The target is an NADH:ubiquinone oxidoreductase intermediate-associated protein 30 domain-containing protein from Rhizoctonia solani. The sequence used here may be a single domain of it.

Target sequence: MSTTIFPPWLTSEWETVDDRIRGGKSVSTLQERNVGDGMWFSGTLDITALGGAGFASQRFRFSDKLLHLPRPEFQGIRLTLSPQPITLQNPREFTFILNTEPITHRPDGRVESRINWEAVFTDSAPSWDLAFDMFRATYRGRPVDPAPAFDSSTIYDLSLMCRSAFGKQYGPFQLHILSVEAIKLER

The starting design is a 68-residue minibinder: QSLLDEFKFRESEFLKEYGDKLPGMSIEEIEQLFMKYALEKTGISPMSDEFDDLSKFMKDFLKKLKEQ

Structure prediction before any mutation:
């Protein structure tokens, strides 16, 4: 049993967070090419800047109505993907990110760092069940130790990211996502 | 340990490991090598606010290398 999060994709509410904010050259887009045909997360990972630590991402902020997926009723996220064409760096690795704290700003105006709840998946399978227990907490790029409990009760942001990881993958990428769903516990 | 203290430590270790090779490298090559080294050792994400501090530290480091 599942509850649909996307579609509708609400494309105008997604924001691009590519490594150009740090002087990088990677780019991404999130586009619905045809109504009802899913969403394309596409772009290019650059490895010539940032010491090869480039990234491209798209972020959805649940500003009007926050996403509430409390356990035990909800157990995780289901991604349904379309078959991907063969690439030079197949399979591509992607990161699904949830944030359980709102974006805030430091006194100097910069965005304050938050705990990122991350789950990794690839384009090698048509479906991924990302159980909440698979999500790992990171803060400023580092694992949080000891790991806090993941609290899915209120989710402020959802992001899709592709990163080069110092050249482990680079160049063009394309991910065709048909749906994002919340997995409900069956009785 | 403060973030600046960690960057100074990583600079000293970088020079210990790569110092003999730097004269044969362009400033751009040194920048990318140091950036990669520092990010790998610190675990700093280029998405985090700490990256801005590292970037500033690196620019000061490269400026000092040019003065030598």
């Amino acid at each position: 049993m599942s509850t649909t999060i996307f579609p509708p994709w609400l494309t105008s509410e997604w924001e691009t967070v590519d490594d150009r904010i740090r002087g990088g050259k990677s780019v991404s887009t999130l586009q619905e090419r045809n109504v009802g045909d899913g969403m394309w997360f596409s772009g290019t990972l650059d490895i010539t800047a940032l010491g090869g630590a480039g990234f491209a991402s798209q972020r959805f902020r649940f500003s009007d109505k926050l996403l509430h997926l409390p356990r035990p009723e909800f157990q995780g996220i289901r991604l349904t993907l379309s078959p991907q064409p063969i690439t030079l760096q197949n399979p591509r690795e992607f990161t699904f990110i949830l944030n359980t704290e709102p974006i805030t700003h430091r006194p100097d105006g910069r965005v304050e760092s938050r705990i990122n709840w991350e789950a990794v998946f690839t384009d090698s399978a048509p479906s991924w069940d990302l159980a909440f227990d698979m999500f790992r907490a990171t803060y400023r790029g580092r694992p949080v130790d000891p790991a806090p409990a993941f609290d899915s009760s209120t989710i402020y942001d959802l992001s899709l990211m592709c990163r080069s990881a110092f050249g482990k993958q680079y160049g063009p990428f394309q991910l065709h996502i048909l749906s994002v769903e919340a997995i409900k516990l069956e009785r | 340990q403060s973030l600046l203290d960690e960057f100074k430590f990583r600079e000293s270790e970088f020079l210990k490991e790569y110092g003999d090779k730097l004269p044969g490298m362009s400033i751009e090559e040194i920048e990318q090598l140091f950036m990669k080294y520092a990010l790998e050792k610190t675990g700093i994400s280029p998405m985090s606010d700490e990256f801005d501090d590292l970037s500033k530290f690196m620019k000061d480091f490269l400026k000092k290398l040019k003065e030598q």

The site is built mostly from the target's loops. It has a largely nonpolar side, including Ala49, Leu50, Gly51, Ala53 and Phe166, with Phe55 and Met161 on strands. Its charged side holds Arg22, Arg106, Arg110, Arg140 and Arg142, along with the acidic Glu112. The binder meets it with its second helix, the following loop and the beginning of its third helix. All structures and binding changes described here are computed, with none measured in the lab.

Each variant is built on the best design so far, called the working design, and compared with it.

## Variant 1: position 39

With phenylalanine in place of Leu39, predicted affinity falls. The binder's leucine, on the second helix, rests against the target's Phe166. The variant has no reliable modelled placement, so its new contacts are unknown. A rigid ring may fit this spot less well than leucine does. Leu39 stays.

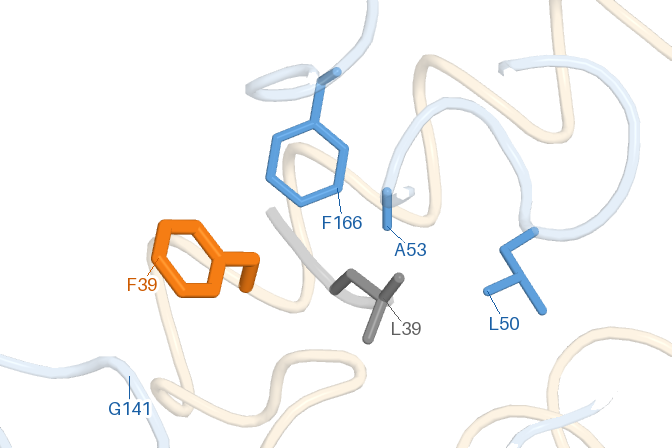
Phenylalanine in place of Leu39, with the old side chain gray, the new one orange and the target's Leu50, Ala53, Gly141 and Phe166 blue. Dashes in these pictures mark polar contacts in a single prediction; the discussion ignores those that don't recur across predictions.

## Variant 2: positions 6 and 49

Leucine in place of Glu6, together with glutamine in place of Asp49, gives a variant predicted to bind more weakly. Glu6, on the binder's first helix, has no consistent contact in the starting design. Asp49, on the third, forms salt bridges with the target's Arg106 and Arg140 and a hydrogen bond with Ser113, though it lies close to the like-charged Glu112.

The variant's position on the target is uncertain. Neutral glutamine cannot form salt bridges, which is a plausible cost, but the two mutations are not tested apart. Neither is kept.

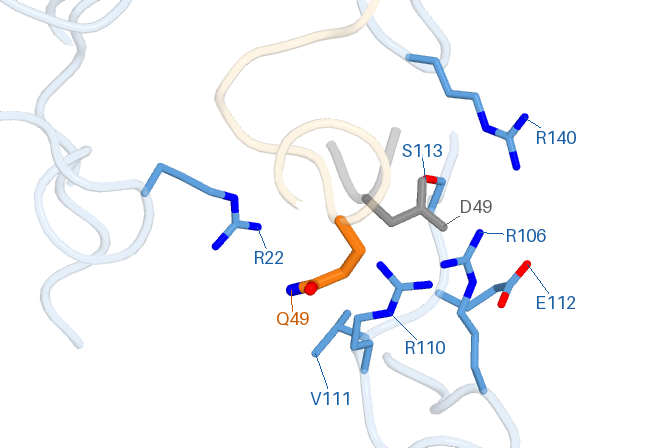
Glutamine in place of Asp49, shown with the target's Arg106, Arg110, Glu112, Ser113 and Arg140.

## Variant 3: position 45

Putting glycine in place of Ser45 lowers predicted affinity. This serine in the binder's loop only grazes the target's Arg140 and Gly141, and the variant yields no trustworthy complex. Such light contact hardly explains the loss, though glycine may make the loop too flexible to hold its binding shape. Serine is retained.

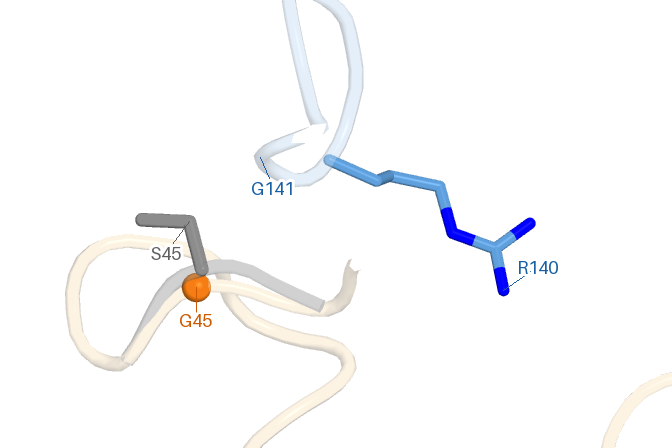
Glycine in place of Ser45, beside the target's Arg140 and Gly141.

## Variant 4: positions 35 and 47

This variant has histidine in place of Met35 and phenylalanine in place of Met47, and it is predicted to bind more weakly. The binder's Met35, on the second helix, lies against the target's Leu50 and Gly51. Met47, in the loop, sits on the target's Phe55 and Met161, while its backbone hydrogen-bonds to Arg22.

No dependable binding arrangement emerges. Both mutations exchange a pliable chain for a stiff ring, and histidine adds polarity, so either could be responsible. Both methionines remain.

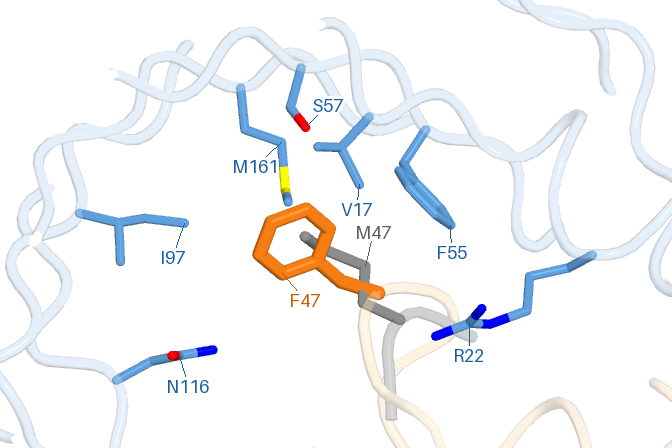
Phenylalanine in place of Met47, among the target's Arg22, Phe55, Ile97 and Met161.

## Variant 5: position 44

With tyrosine in place of Ile44, predicted affinity rises sharply. The isoleucine, in the binder's loop, just brushes the target's Arg142. Tyrosine lies against both Arg140 and Arg142 and hydrogen-bonds to the latter. An aromatic ring with a hydroxyl suits arginine, offering a flat surface and a polar partner, and this probably accounts for the gain.

The improvement comes even though the binder loses salt bridges from Asp49 to Arg140, Glu50 to Arg142 and Asp52 to Arg110. This variant becomes the working design.

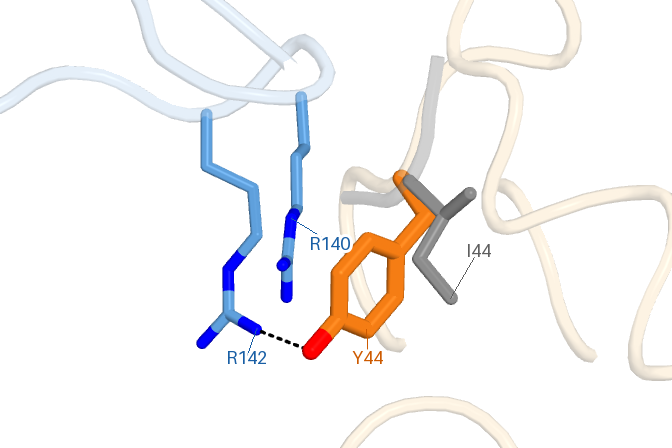
Tyrosine in place of Ile44, with the target's Arg140 and Arg142.

## Variant 6: position 46

Tyrosine in place of Pro46 is predicted to make binding much weaker. In the binder's loop, the proline nestles against the target's Leu50, Ala53 and Phe55, and its backbone hydrogen-bonds to Arg22. The variant cannot be placed with confidence. Tyrosine is probably too large for this recess, and it also removes proline's restraint on the backbone. Pro46 stays.

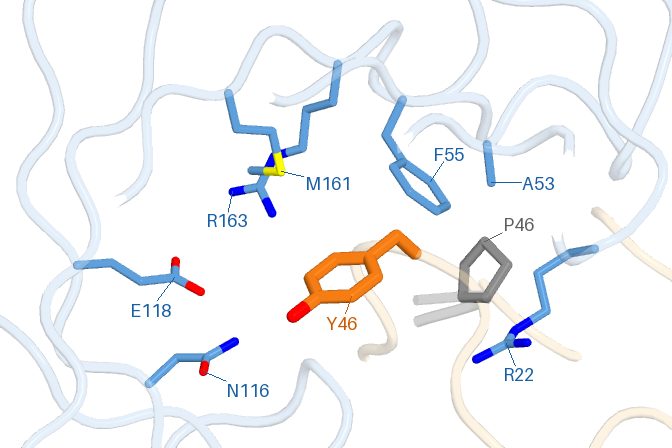
Tyrosine in place of Pro46, overlaid on the working design's pose near the target's Arg22, Ala53, Phe55 and Met161.

## Variant 7: positions 43 and 47

Predicted affinity falls steeply with arginine in place of Gly43 and alanine in place of Met47. Both positions are in the binder's loop, where Gly43 skims the target's Arg140, Gly141 and Arg142, and Met47 covers Phe55 and Met161.

The modelled complex is too uncertain to show new contacts. Arginine would bring positive charge to an already positive patch, and alanine would leave much of methionine's nonpolar contact unfilled. Their shares of the loss cannot be separated, and both are dropped.

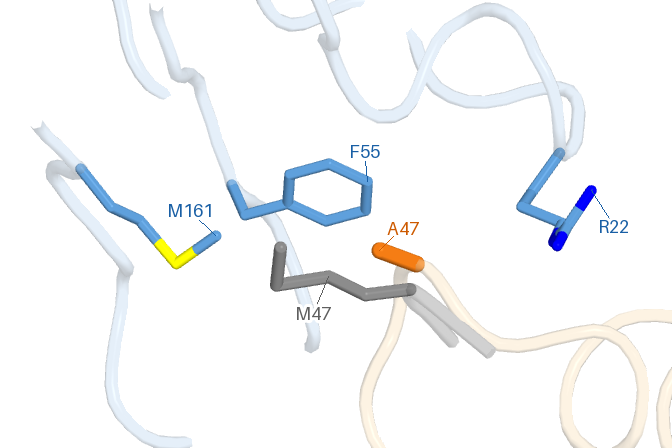
Alanine in place of Met47, with the target's Arg22, Phe55 and Met161.

## Variant 8: position 51

Given threonine in place of Phe51, the design is predicted to bind far more weakly. The phenylalanine, on the binder's third helix, presses against the target's Arg22 and Leu50. No convincing complex is obtained for the variant. Small, polar threonine probably cannot cover the same surface, and its branching near the backbone is also less suited to a helix. Phe51 is kept.

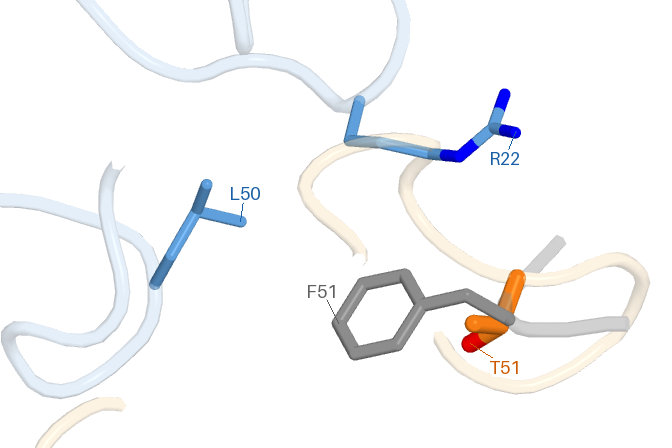
Threonine in place of Phe51, superimposed on the working design's pose beside the target's Arg22 and Leu50.

## Variant 9: position 47

On its own, phenylalanine in place of Met47 causes a large fall in predicted affinity. The ring keeps methionine's contacts with the target's Phe55 and Met161 and reaches Ile97, while the binder's Glu50 gains contact with Ser113. However, the backbone hydrogen bond from position 47 to the target's Arg22 disappears.

The ring may fit only by shifting the loop, at a cost the extra packing does not repay. This mutation could also have contributed to the loss in variant 4, although that was built on a different design. Methionine stays.

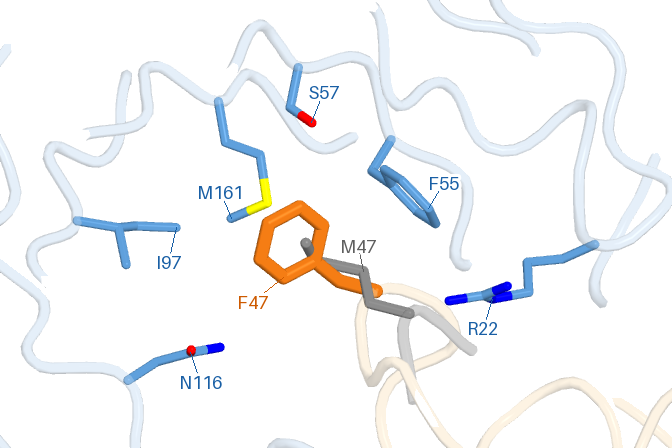
Phenylalanine in place of Met47, shown with the target's Arg22, Phe55, Ser57, Ile97 and Met161.

## Variant 10: positions 28 and 40

With asparagine in place of Glu28 and glutamine in place of Glu40, the design is predicted to bind more tightly. Both lie on the binder's second helix. Position 28 makes no lasting contact before or after, and Gln40 leans on the target's Phe166 just as Glu40 does.

The contacts do not explain the gain. A neutral amide may be easier than a charge to place beside a nonpolar ring, but neither mutation can be credited alone. Both enter the working design.

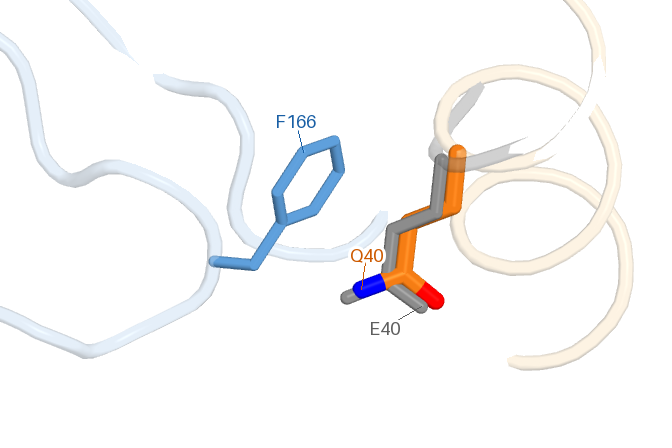
Glutamine in place of Glu40, next to the target's Phe166.

## Variant 11: position 52

Proline in place of Asp52 sends predicted affinity sharply down. The aspartate, on the binder's third helix, lies against the target's Arg22 and forms a salt bridge with it, whereas proline makes no stable contact. The binder also loses the hydrogen bond from Met47's backbone to Arg22, the salt bridge from Asp49 to Arg22 and Phe51's contact with Leu50.

New contacts, from Pro46 to the target's Arg22 and from Glu50 to its Arg106 and Ser113, do not compensate. Such widespread change suggests that proline, which lacks a backbone amide hydrogen, distorts the helix. Asp52 remains.

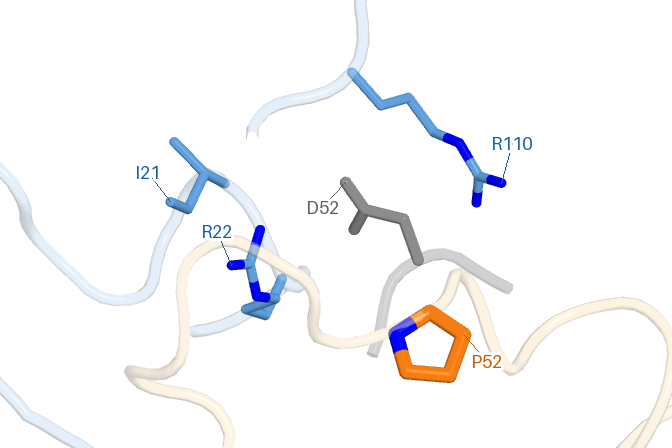
Proline in place of Asp52, with the target's Ile21, Arg22 and Arg110.

## Variant 12: position 50

Predicted affinity rises with valine in place of Glu50. The glutamate, on the binder's third helix, forms a salt bridge with the target's Arg140 and a hydrogen bond with Ser113, but it sits close to the target's Glu112. Valine keeps only the packing against Arg140.

Next door, the binder's Asp49 gives up its salt bridge with Arg22 and its contact with Val111. It now rests against Arg106, forms a salt bridge with it and gains a backbone hydrogen bond to Arg110. Relief of the repulsion from Glu112, along with this reseating of Asp49, probably outweighs the lost bonds. Val50 is carried forward.

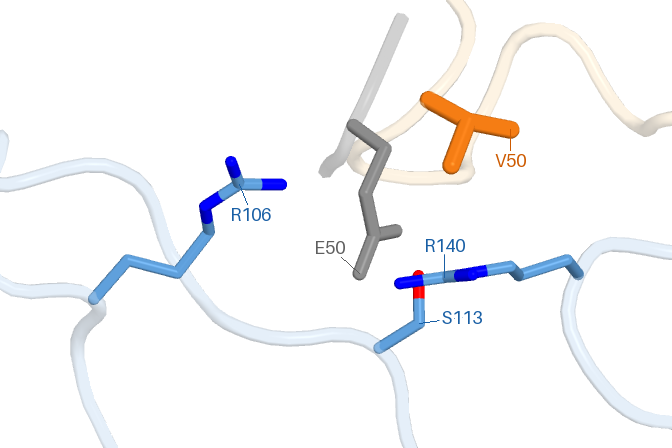
Valine in place of Glu50, near the target's Arg106, Ser113 and Arg140.

## Variant 13: position 3

Valine in place of Leu3 leaves predicted affinity about level. Leucine, on the binder's first helix, has no regular contact with the target, and valine only glances off Arg140. The salt bridge from the binder's Asp52 to the target's Arg22 is lost without evident net cost. Position 3 seems peripheral, and leucine stays.

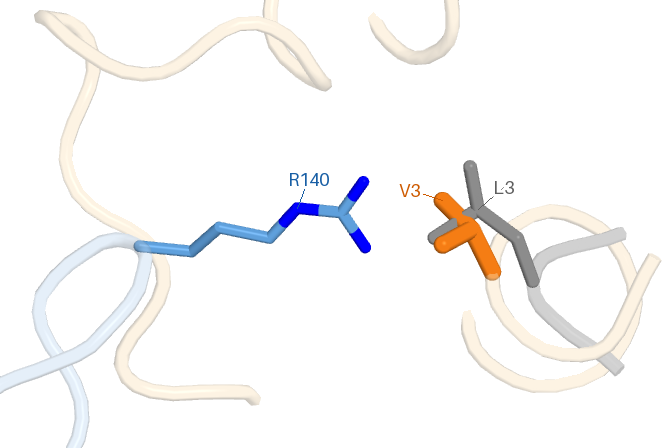
Valine in place of Leu3, with the target's Arg140.

## Variant 14: position 43

The variant with asparagine in place of Gly43 is predicted to bind more weakly. Like glycine, asparagine makes only faint contact with the target's Arg140, Gly141 and Arg142. Elsewhere, the binder's Asp49 stops packing against the target's Arg106.

The local contacts offer little explanation. Glycine may best allow the turn out of the binder's second helix, which would also fit the result with arginine here. Gly43 is retained.

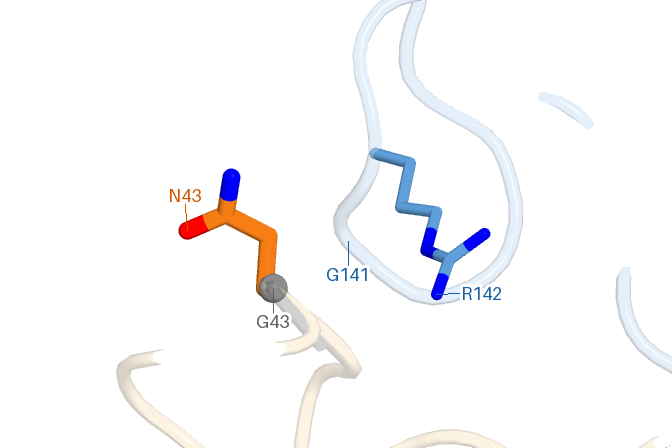
Asparagine in place of Gly43, beside the target's Gly141 and Arg142.

## Variant 15: position 55

Predicted affinity hardly moves with glutamine in place of Ser55. Serine, on the binder's third helix, makes no persistent contact, while the longer glutamine hydrogen-bonds to the backbone of the target's Arg22. Meanwhile, the binder's Asp52 loses its salt bridge with that arginine. The changes may offset each other, or both may matter little. The working design keeps serine.

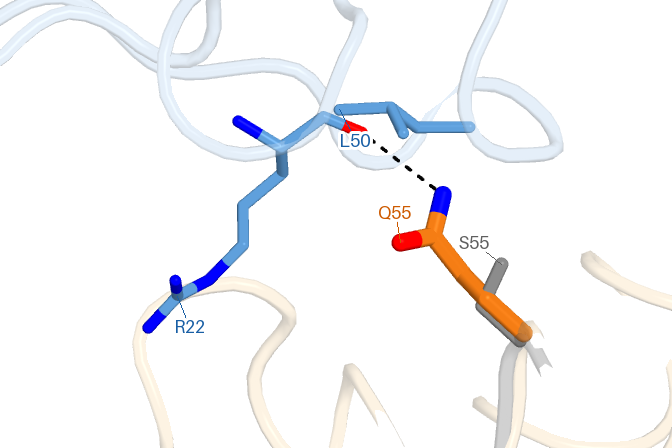
Glutamine in place of Ser55, with the target's Arg22 and Leu50.

## Variant 16: positions 42 and 43

Combining glutamate in place of Thr42 with aspartate in place of Gly43 lowers predicted affinity greatly. Thr42 ends the binder's second helix and hydrogen-bonds through its backbone to the target's Arg142, while Gly43 lightly touches the same target loop.

The variant has no well-defined placement, despite bringing acids toward arginines. Replacing glycine may again disturb the turn, and adjacent negative charges could add strain, but the two effects are not separated. Neither mutation is adopted.

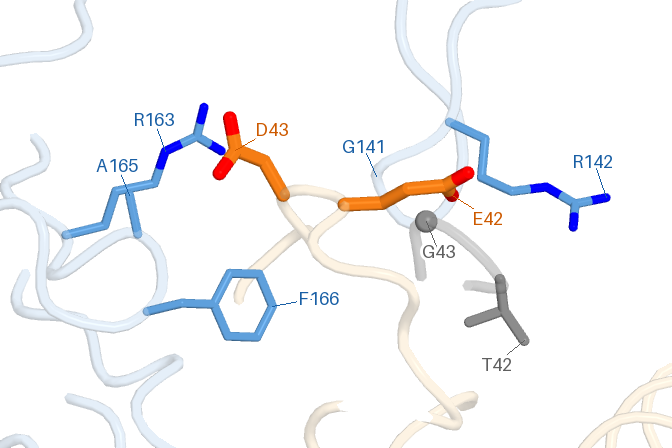
Glutamate in place of Thr42 and aspartate in place of Gly43, laid onto the working design's pose near the target's Gly141, Arg142, Arg163 and Phe166.

## The resulting design

The best design overall is variant 12: QSLLDEFKFRESEFLKEYGDKLPGMSINEIEQLFMKYALQKTGYSPMSDVFDDLSKFMKDFLKKLKEQ

It carries Asn28, Gln40, Tyr44 and Val50, and is predicted to bind much more tightly than the starting design, with a confidently modelled interface. In this complex the binder's Tyr44 lies against the target's Arg140 and Arg142, although the hydrogen bond seen in variant 5 is absent. The binder's Glu6 forms a salt bridge with Arg142, and the backbone of its Ser45 hydrogen-bonds to that of Arg140.

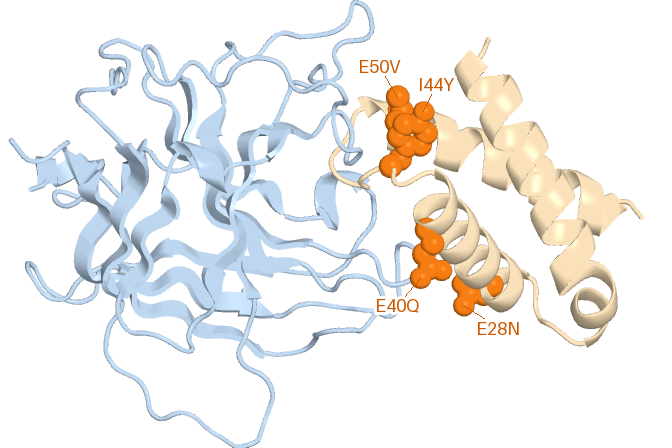
The whole final complex, with the target pale blue, the binder pale orange and the side chains that differ from the start as orange spheres.

## What this target wants

The predictions favor closely fitted nonpolar side chains at the center of the interface. These are the binder's compact Pro46 on the target's Ala53 and Phe55, flexible Met47 on Phe55 and Met161, and aromatic Phe51 against Arg22 and Leu50. The backbone of binder residues 46 to 48 hydrogen-bonds to the target's Arg22. Along the second helix, Gln32 hydrogen-bonds to the backbone of the target's Leu50 and Gly51, Met35 covers those residues, and Lys36, Leu39 and Gln40 meet Phe166.

On the charged side, the predictions favor tyrosine at binder position 44 against the target's Arg140 and Arg142, and neutral valine at 50, where glutamate comes close to the target's Glu112. The best design keeps acids where they pair directly: Asp49 with the target's Arg106 and Arg140, Asp52 with Arg22 and Asp53 with Arg110. Those pairings shift between variants, so no single salt bridge should be assumed essential.

The modelled results argue against aromatic rings at binder positions 39, 46 and 47, a small polar residue at 51, proline at 52, glycine at 45 and replacing Gly43. They also give no support to adding acid simply because the site is rich in arginine. What they favor is packing against those arginines while preserving the shape of the binder's loop.